Target, an HRDC domain-containing protein from a Verrucomicrobiota bacterium: MEQAAVARARKQDEFWRVRGSGLIHGRPAAVLRELWQWREREAEMADRPPFHILQNENLLNAAVSVASGSVPDYKHFSPRRRQAFREAARLGLAVPESDWPVLSRRFGTRPTAEMVRRTEELRQRRDKSAKELGMESSFIAPRGTLEAIAADHARAASLLVPWQRELLGIA

Starting nanobody: QVQLQESGGGLVQPGGSLRLSCAASGDISRILLVGWYRQSPGKQRELVATIDGEGNTYHVYSVKGRFTISRENAKNAWYLQMNSLKPEDTGVYYCHAYIRGSRSSWGQGTQVTVSS

A model of the two together, with the target as the first chain:
Amino acid sequence: MEQAAVARARKQDEFWRVRGSGLIHGRPAAVLRELWQWREREAEMADRPPFHILQNENLLNAAVSVASGSVPDYKHFSPRRRQAFREAARLGLAVPESDWPVLSRRFGTRPTAEMVRRTEELRQRRDKSAKELGMESSFIAPRGTLEAIAADHARAASLLVPWQRELLGIA
Amino acid sequence: QVQLQESGGGLVQPGGSLRLSCAASGDISRILLVGWYRQSPGKQRELVATIDGEGNTYHVYSVKGRFTISRENAKNAWYLQMNSLKPEDTGVYYCHAYIRGSRSSWGQGTQVTVSS
């Protein structure tokens, strides 16, 4: 029941790799994955978006802290939520090394100056289009997607649909 | 070029429902994304929901679970089903089409008023 199929689905989809997590791997990533799942459950119970529970930057920082042996104290959480957070942290720490997430191909190499420049060009076009259309920039394309396309333009067709590619200036 | 015409607005009590329609004419095969926007009194126009040619939808958080964007290909029409309406949903609702070649087309808008 709690089997490889569930783990494959999470790894394959990688929804837990929130914006800003491109270089997270190993124990911190295992903790991040468990904390991400905790945040999703808390958001569902509260009928709130996940970022109302804990913003991505703080989720990332928490995962790094927990992996280093320091559990954050969120005084504004209810006792139940604090306990659920501590349990998720414990589960992440208990993940065996063989099951630790690795860097994805999209984030597996250090960016060159050229890749950084290309990513910034895509980001600027994305952000301009987001402002013009009144939508969240990550809905057009998350930063990790821009970085992947900057590294390998052929991936644009598999990562984005036609309107997203048009907004980014990618045929 | 693409022309859009909204309909279906009106006056409704809190908790009520409306369905907005957006009919498209002209060169509709070039439409890449359709969205509903609204402009509330004293505020700037804001996105409400989108749907693309593959049927993927997006709804802003304030309407998620209450509003549903959909399309009917046979009639070249898009809809915004609005349930559990609140006074803060009051405004002029605009249909928008993003068109291949980085062009936009806007409808003239339809008024939605939620008041007891």

The site comprises the target's helical residues Leu133, Phe139, Pro162, Trp163, Glu166 and Leu167, with Gly134, Met135 and Val161 in loops. Nanobody numbering is sequential, and every mutation is in the nanobody. All structures and outcomes here are computed predictions, not laboratory measurements. Each round is compared with the working design, initially the starting nanobody.

Q: Leu32 in CDR1 rests against target Trp163 and Glu166, while Asp52 in CDR2 touches and hydrogen-bonds to Trp163. Is the L32K, D52L variant predicted to bind more strongly?

A: No, it appears to bind far more weakly, with no reliable placement on the target. Adding charge beside the tryptophan or removing its polar partner could be responsible.

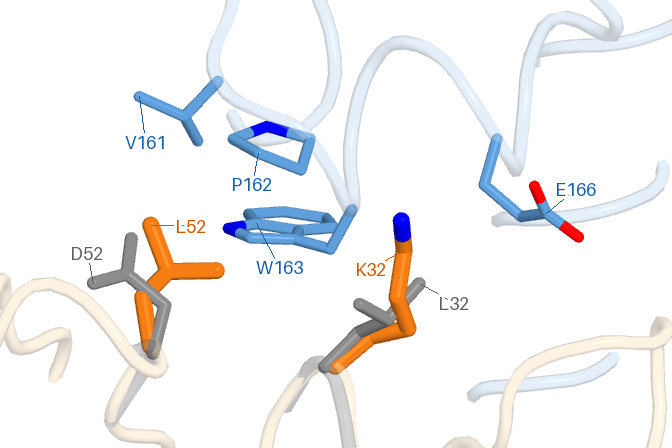
L32K and D52L are overlaid on the earlier pose near Trp163 and Glu166, with old side chains gray, new ones orange and target residues blue. Here and below, any dashes link polar atoms that lie close in one sampled model; a bond that most other predictions lack is treated as absent in the text.

Q: Asp52 bonds to target Trp163, and Arg100 in CDR3 grazes Glu166. Tell me if D52G with R100M compromises predicted binding.

A: Yes, predicted binding is compromised, and the pose is uncertain. Two charged side chains disappear together, so neither can be singled out.

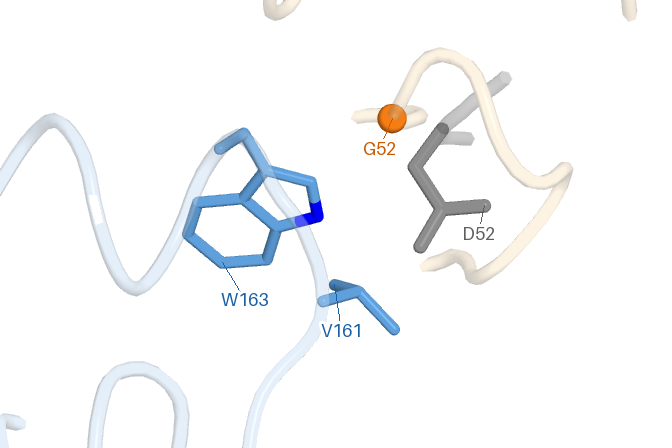
D52G is shown with target Val161 and Trp163.

Q: Tyr58 in CDR2 leans on target Phe139, and Arg100 skims Glu166. Would the Y58V, R100H variant be expected to bind less well?

A: Yes, less well. In a shifted pose, Val58 still meets Phe139, joined by nanobody Leu47 and Val60, and His100 hydrogen-bonds to Glu166. Nanobody Glu54 leaves Val161. The added contacts do not explain the decline.

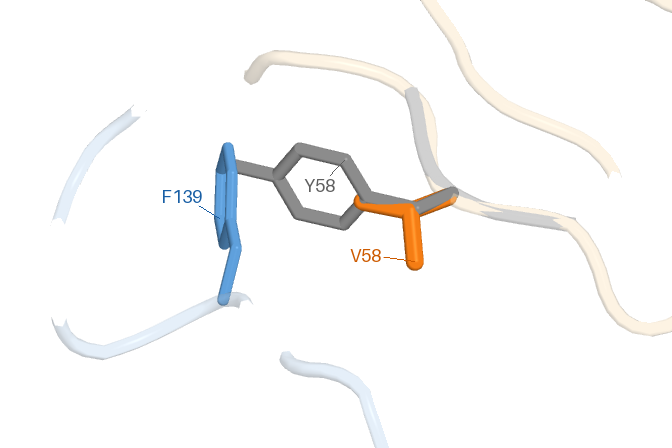
Y58V is shown by target Phe139, with the old binder laid onto the new pose.

Q: In CDR1, Leu32 and Leu33 both touch target Trp163, and Leu32 also meets Glu166. Is the modelled interaction likely to be reinforced by L32V with L33I?

A: No, it is likely to be severely undermined, and no dependable pose emerges. Both replacements are hydrophobic but branch nearer the backbone, suggesting that shape matters around the tryptophan.

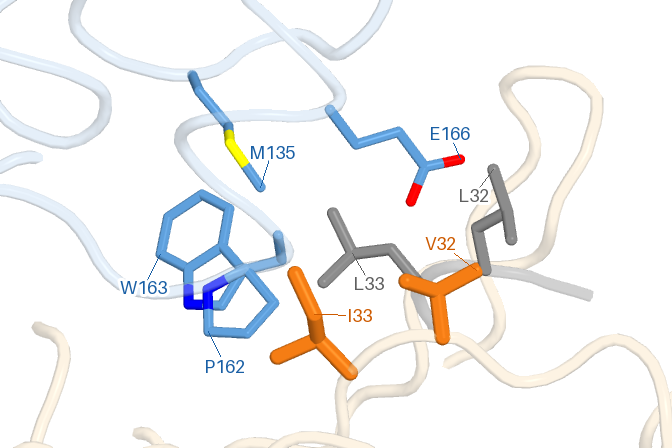
L32V and L33I are shown with target Met135, Pro162, Trp163 and Glu166.

Q: In CDR2, Glu54 lies against target Val161, and Tyr58 against Phe139. Is the E54S, Y58V variant predicted to bind more strongly?

A: No, it appears weaker, and its placement is unresolved. Shortening both side chains may leave these hydrophobic residues poorly covered.

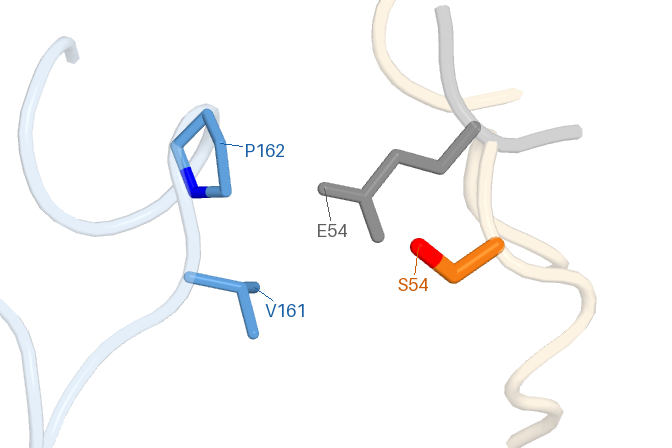
E54S is shown with target Val161 and Pro162.

Q: Thr50 in CDR2 brushes target Met135 and Phe139, and Asp52 bonds to Trp163. Tell me if T50S with D52G compromises predicted binding.

A: No, predicted binding is about the same, so the working design stays. Ser50 grazes Met135 and Gly52 hardly reaches Trp163. The pose shifts, costing some CDR1 and CDR3 contacts, but nanobody Asn56 now hydrogen-bonds to Trp163, perhaps standing in for the aspartate.

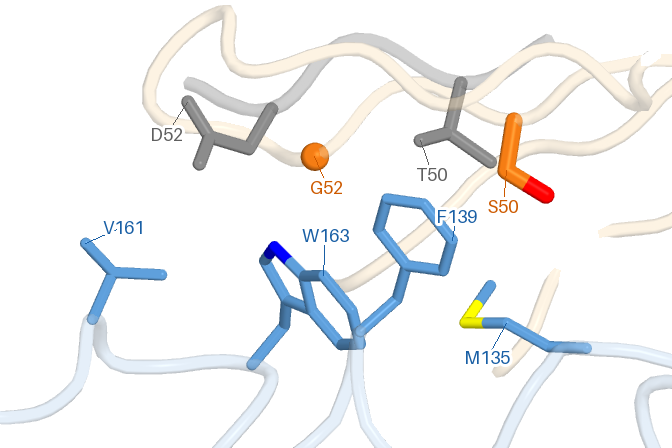
T50S and D52G are shown with target Met135, Phe139, Val161 and Trp163.

Q: Glu54 contacts target Val161, and Tyr58 contacts Phe139. Would the E54L, Y58N variant be expected to bind less well?

A: No, about as well, and neither mutation is kept. Both new residues retain those partners, and the pose shifts to bring nanobody Leu47 against Phe139. Either both changes are neutral or their effects cancel.

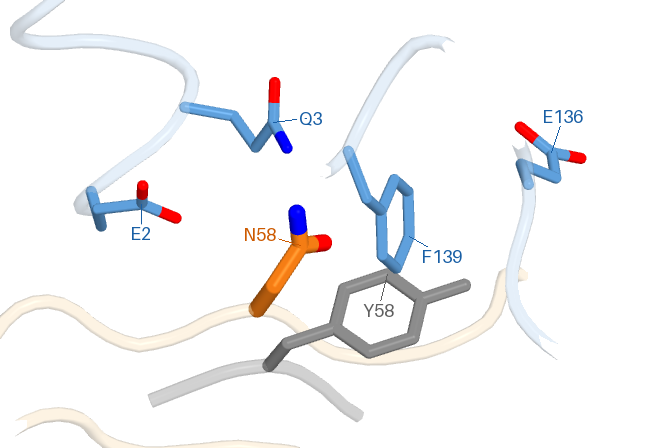
Y58N is shown with target Glu2, Gln3, Glu136 and Phe139.

Q: Ser102 in CDR3 hydrogen-bonds to target Glu166 through both backbone and side chain, while Ser104 has no lasting contact. Is the modelled interaction likely to be reinforced by S102N with S104N?

A: Yes, likely reinforced, and both mutations enter the working design. Asn102 keeps only the backbone bond, and Asn104 grazes Leu133. These contacts do not account for the gain, but the serine's side-chain bond seems dispensable.

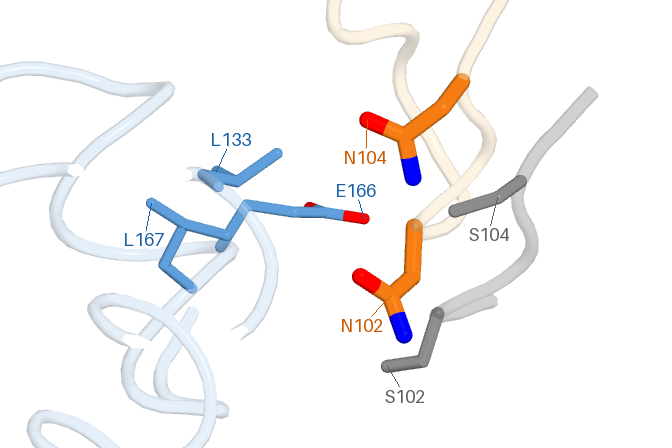
S102N and S104N are shown with target Leu133, Glu166 and Leu167.

Q: Gly53 in CDR2 has no stable target contact, and Tyr58 sits against Phe139. Is the G53N, Y58M variant predicted to bind more strongly?

A: No, it appears comparable and is not adopted. Asn53 finds no steady partner, while Met58 meets Phe139, plausibly replacing the ring's nonpolar surface. As the pose shifts, Glu166 gains a hydrogen bond from nanobody Tyr98 and loses contact with Leu32.

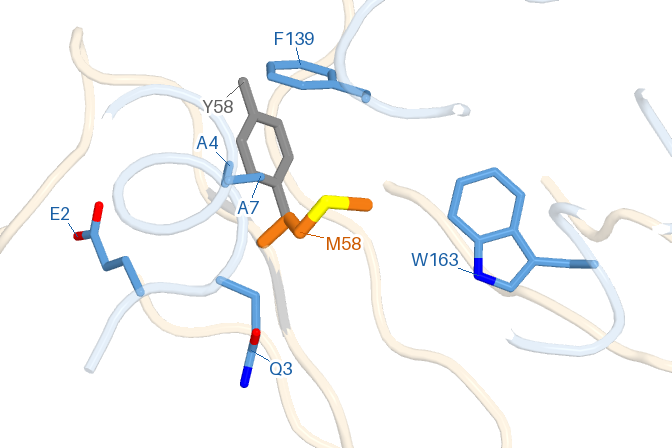
Y58M is shown near target Phe139 and Trp163, with the old binder laid onto the new pose.

Q: Asp52 bonds to target Trp163, and the backbone of Gly101 in CDR3 bonds to Glu166. Tell me if D52E with G101R compromises predicted binding.

A: Yes, predicted binding is badly compromised. The pose moves, and Glu52 touches Trp163 without a hydrogen bond. Arg101 only skims Glu166 and Gly169, and both backbone bonds from residues 101 and 102 vanish. Opposite charge apparently cannot replace that backbone grip.

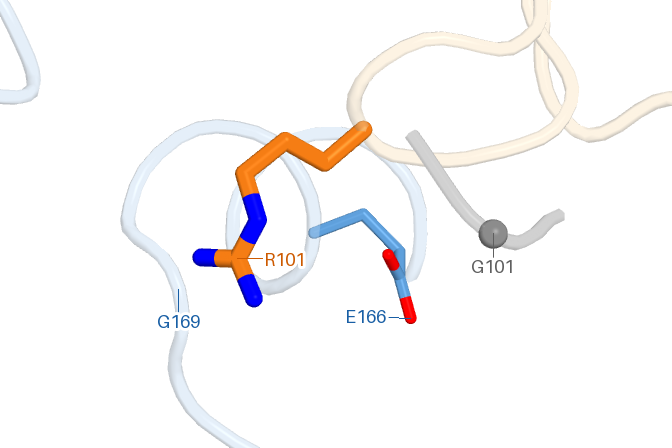
G101R is shown with target Glu166 and Gly169, with the old binder laid onto the new pose.

Q: Leu32 now nestles against target Pro162, Trp163 and Glu166, while Gly55 in CDR2 has no steady partner. Would the L32V, G55Y variant be expected to bind less well?

A: Yes, far less well, with no trustworthy pose. Valine may lack leucine's reach, consistent with the earlier L32V pair, though tyrosine could also disturb CDR2.

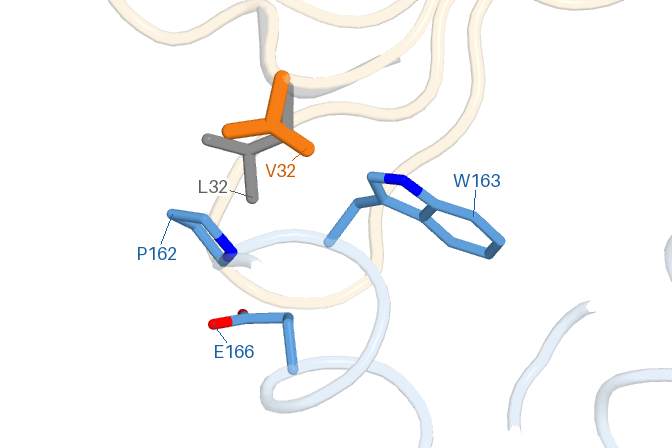
L32V is overlaid on the earlier pose beside target Pro162, Trp163 and Glu166.

Q: Gly55 makes no lasting contact, and Gly101 bonds to target Glu166 through its backbone. Is the modelled interaction likely to be reinforced by G55L with G101S?

A: No, likely undermined. Ser101 preserves the bond and Leu55 gains no partner, so the contacts offer no explanation. Either loop may need a backbone shape that glycine adopts most easily.

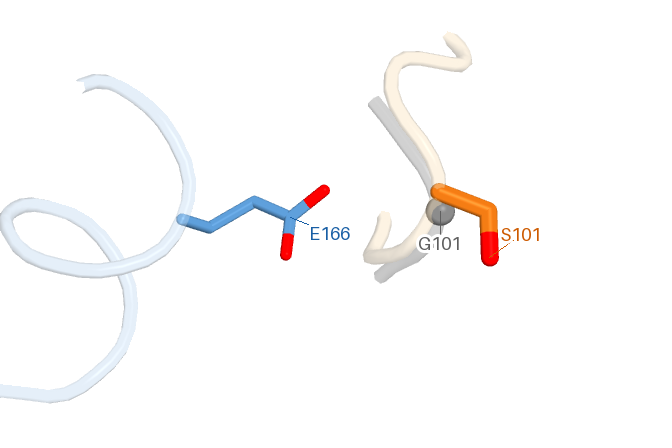
G101S is shown with target Glu166.

Q: Starting again from the unengaged Gly55 and from Gly101, bonded to target Glu166, is the G55R, G101F variant predicted to bind more strongly?

A: No, it appears weaker. Arg55 has no steady contact, Phe101 keeps the backbone bond, and nanobody Tyr98 adds a hydrogen bond to Glu166. Loop strain is again possible, though which glycine matters is unclear.

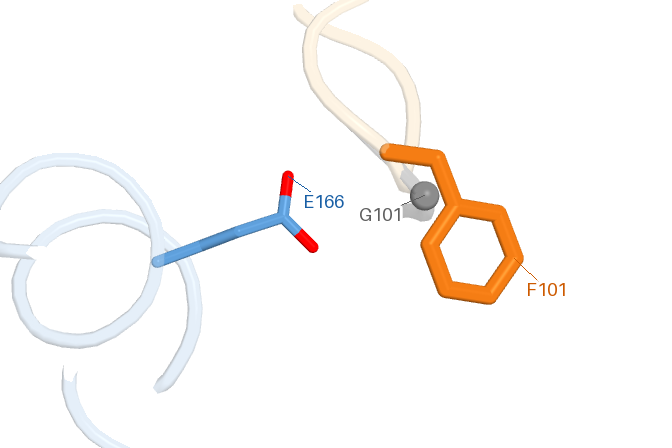
G101F is shown with target Glu166.

Q: Tyr98 in CDR3 lies across target Trp163, Glu166 and Leu167, and the backbone of Asn102 bonds to Glu166. Tell me if Y98Q with N102L compromises predicted binding.

A: Yes, predicted binding suffers. In a shifted pose, Gln98 touches Trp163 and Leu167 and hydrogen-bonds to the backbone of Trp163. Leu102 keeps its backbone bond and presses against Glu166 and Leu167. A polar amide at 98 may suit this hydrophobic patch poorly.

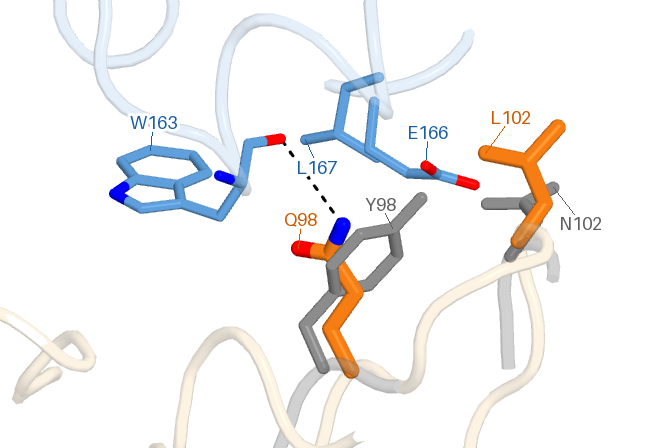
Y98Q and N102L are shown with target Trp163, Glu166 and Leu167.

Q: Asp52 hydrogen-bonds to target Trp163, as the backbone of Gly101 does to Glu166. Would the D52H, G101K variant be expected to bind less well?

A: Yes, far less well, and it cannot be placed with confidence. As with D52E and G101R, larger side chains may crowd one or both positions.

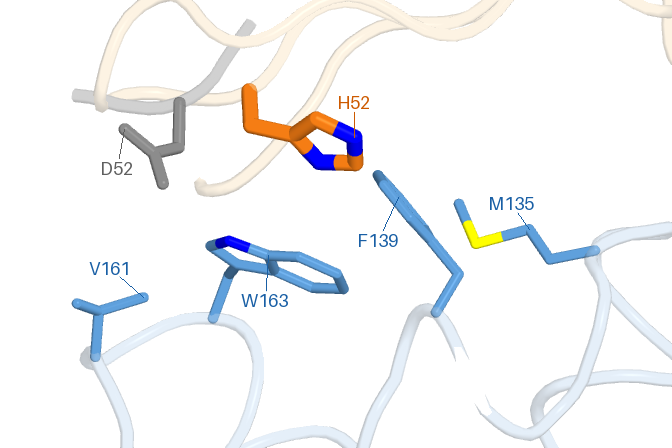
D52H is shown with target Met135, Phe139, Val161 and Trp163.

Q: Tyr58 touches target Phe139, and Tyr98 spans Trp163, Glu166 and Leu167. Is the modelled interaction likely to be reinforced by Y58N with Y98N?

A: No, likely undermined by a wide margin. The pose shifts, and Asn58 still meets Phe139, but Asn98 scarcely reaches its partners. Since Y58N was tolerated in another pairing, the short, polar residue at 98 is the likelier cause.

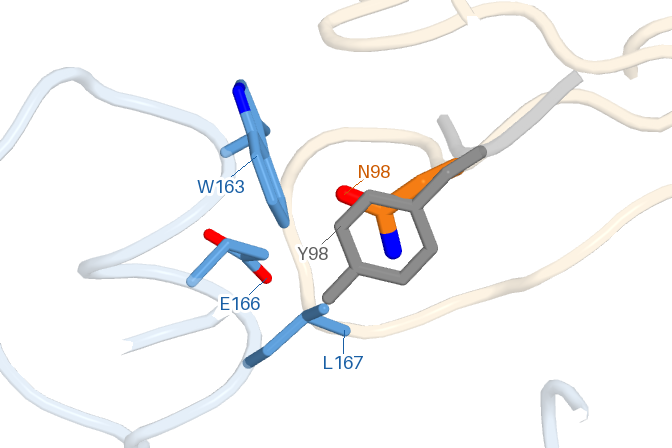
Y98N is shown with target Trp163, Glu166 and Leu167.

Q: Gly53 has no steady partner, and Tyr98 covers target Trp163, Glu166 and Leu167. Is the G53N, Y98L variant predicted to bind more strongly?

A: Yes, it appears stronger, and both mutations join the working design. Leu98 fits against Trp163 and Leu167, while Asn53 remains unengaged. Nanobody His96 gains Leu133, and Glu54 slips from Val161. Leucine plausibly suits the hydrophobic patch better than either amide, although its effect is not isolated.

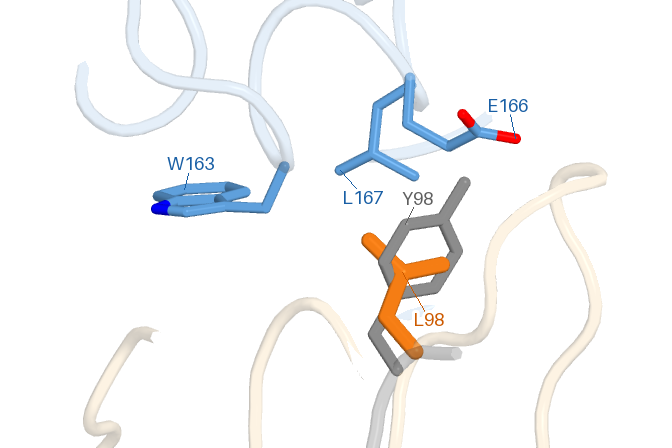
Y98L is shown with target Trp163, Glu166 and Leu167.

Q: Glu54 now only brushes target Val161 and Pro162, and Ile99 in CDR3 grazes Glu166. Tell me if E54L with I99E compromises predicted binding.

A: It doesn't; predicted binding strengthens, and both are kept. Leu54 settles against Val161, nanobody Leu32 gains contact with Pro162, and Glu99 still only grazes Glu166. A nonpolar partner for valine is a plausible benefit, but the earlier E54L pair was neutral, so context or I99E may matter.

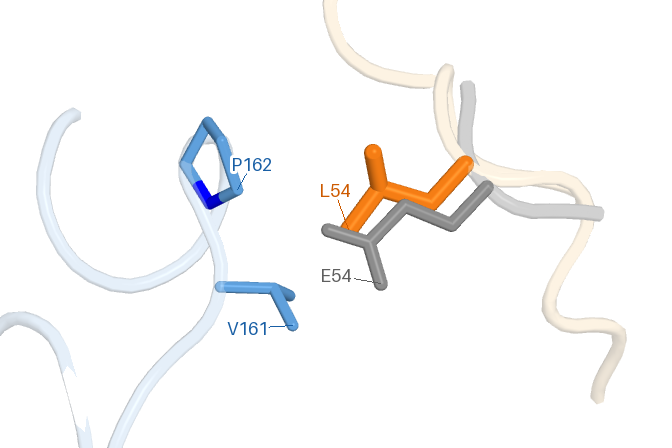
E54L is shown with target Val161 and Pro162.

The best design carries G53N, E54L, Y98L, I99E, S102N and S104N. It has a confidently modelled interface and is predicted to bind far better than the start.

Final nanobody: QVQLQESGGGLVQPGGSLRLSCAASGDISRILLVGWYRQSPGKQRELVATIDNLGNTYHVYSVKGRFTISRENAKNAWYLQMNSLKPEDTGVYYCHALERGNRNSWGQGTQVTVSS

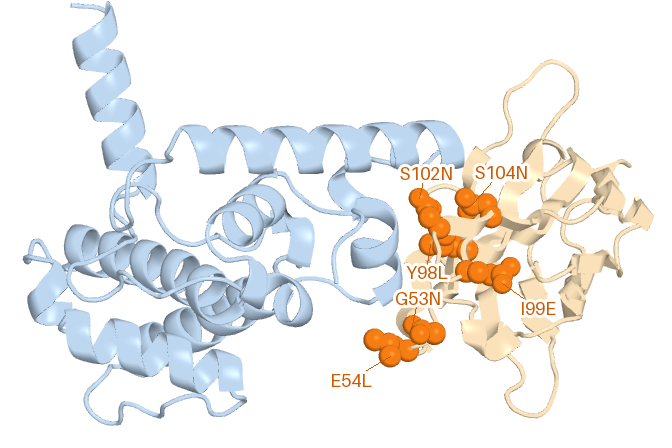
The final complex shows the target in pale blue and the nanobody in pale orange, with changed side chains as orange spheres.

For this target, the predictions favor hydrophobic cover around Trp163, supplied by nanobody Leu32, Leu33 and Leu98, with Leu98 also reaching Leu167. Asp52 sits against the same tryptophan, though its hydrogen bond is absent from the final model. Nanobody Leu54 covers Val161, and Leu47 and Tyr58 meet Phe139, where methionine or asparagine at 58 can be tolerated. Target Leu133 is held by nanobody His96 and Tyr37, the latter bonding to its backbone. Glu166 takes backbone hydrogen bonds from nanobody Gly101 and Asn102.

Because mutations came in pairs, the cautions are inferences. The predictions favor keeping leucine at 32 and glycine at 55 and 101, and avoiding larger residues at 52, valine at 58 and polar amides at 98.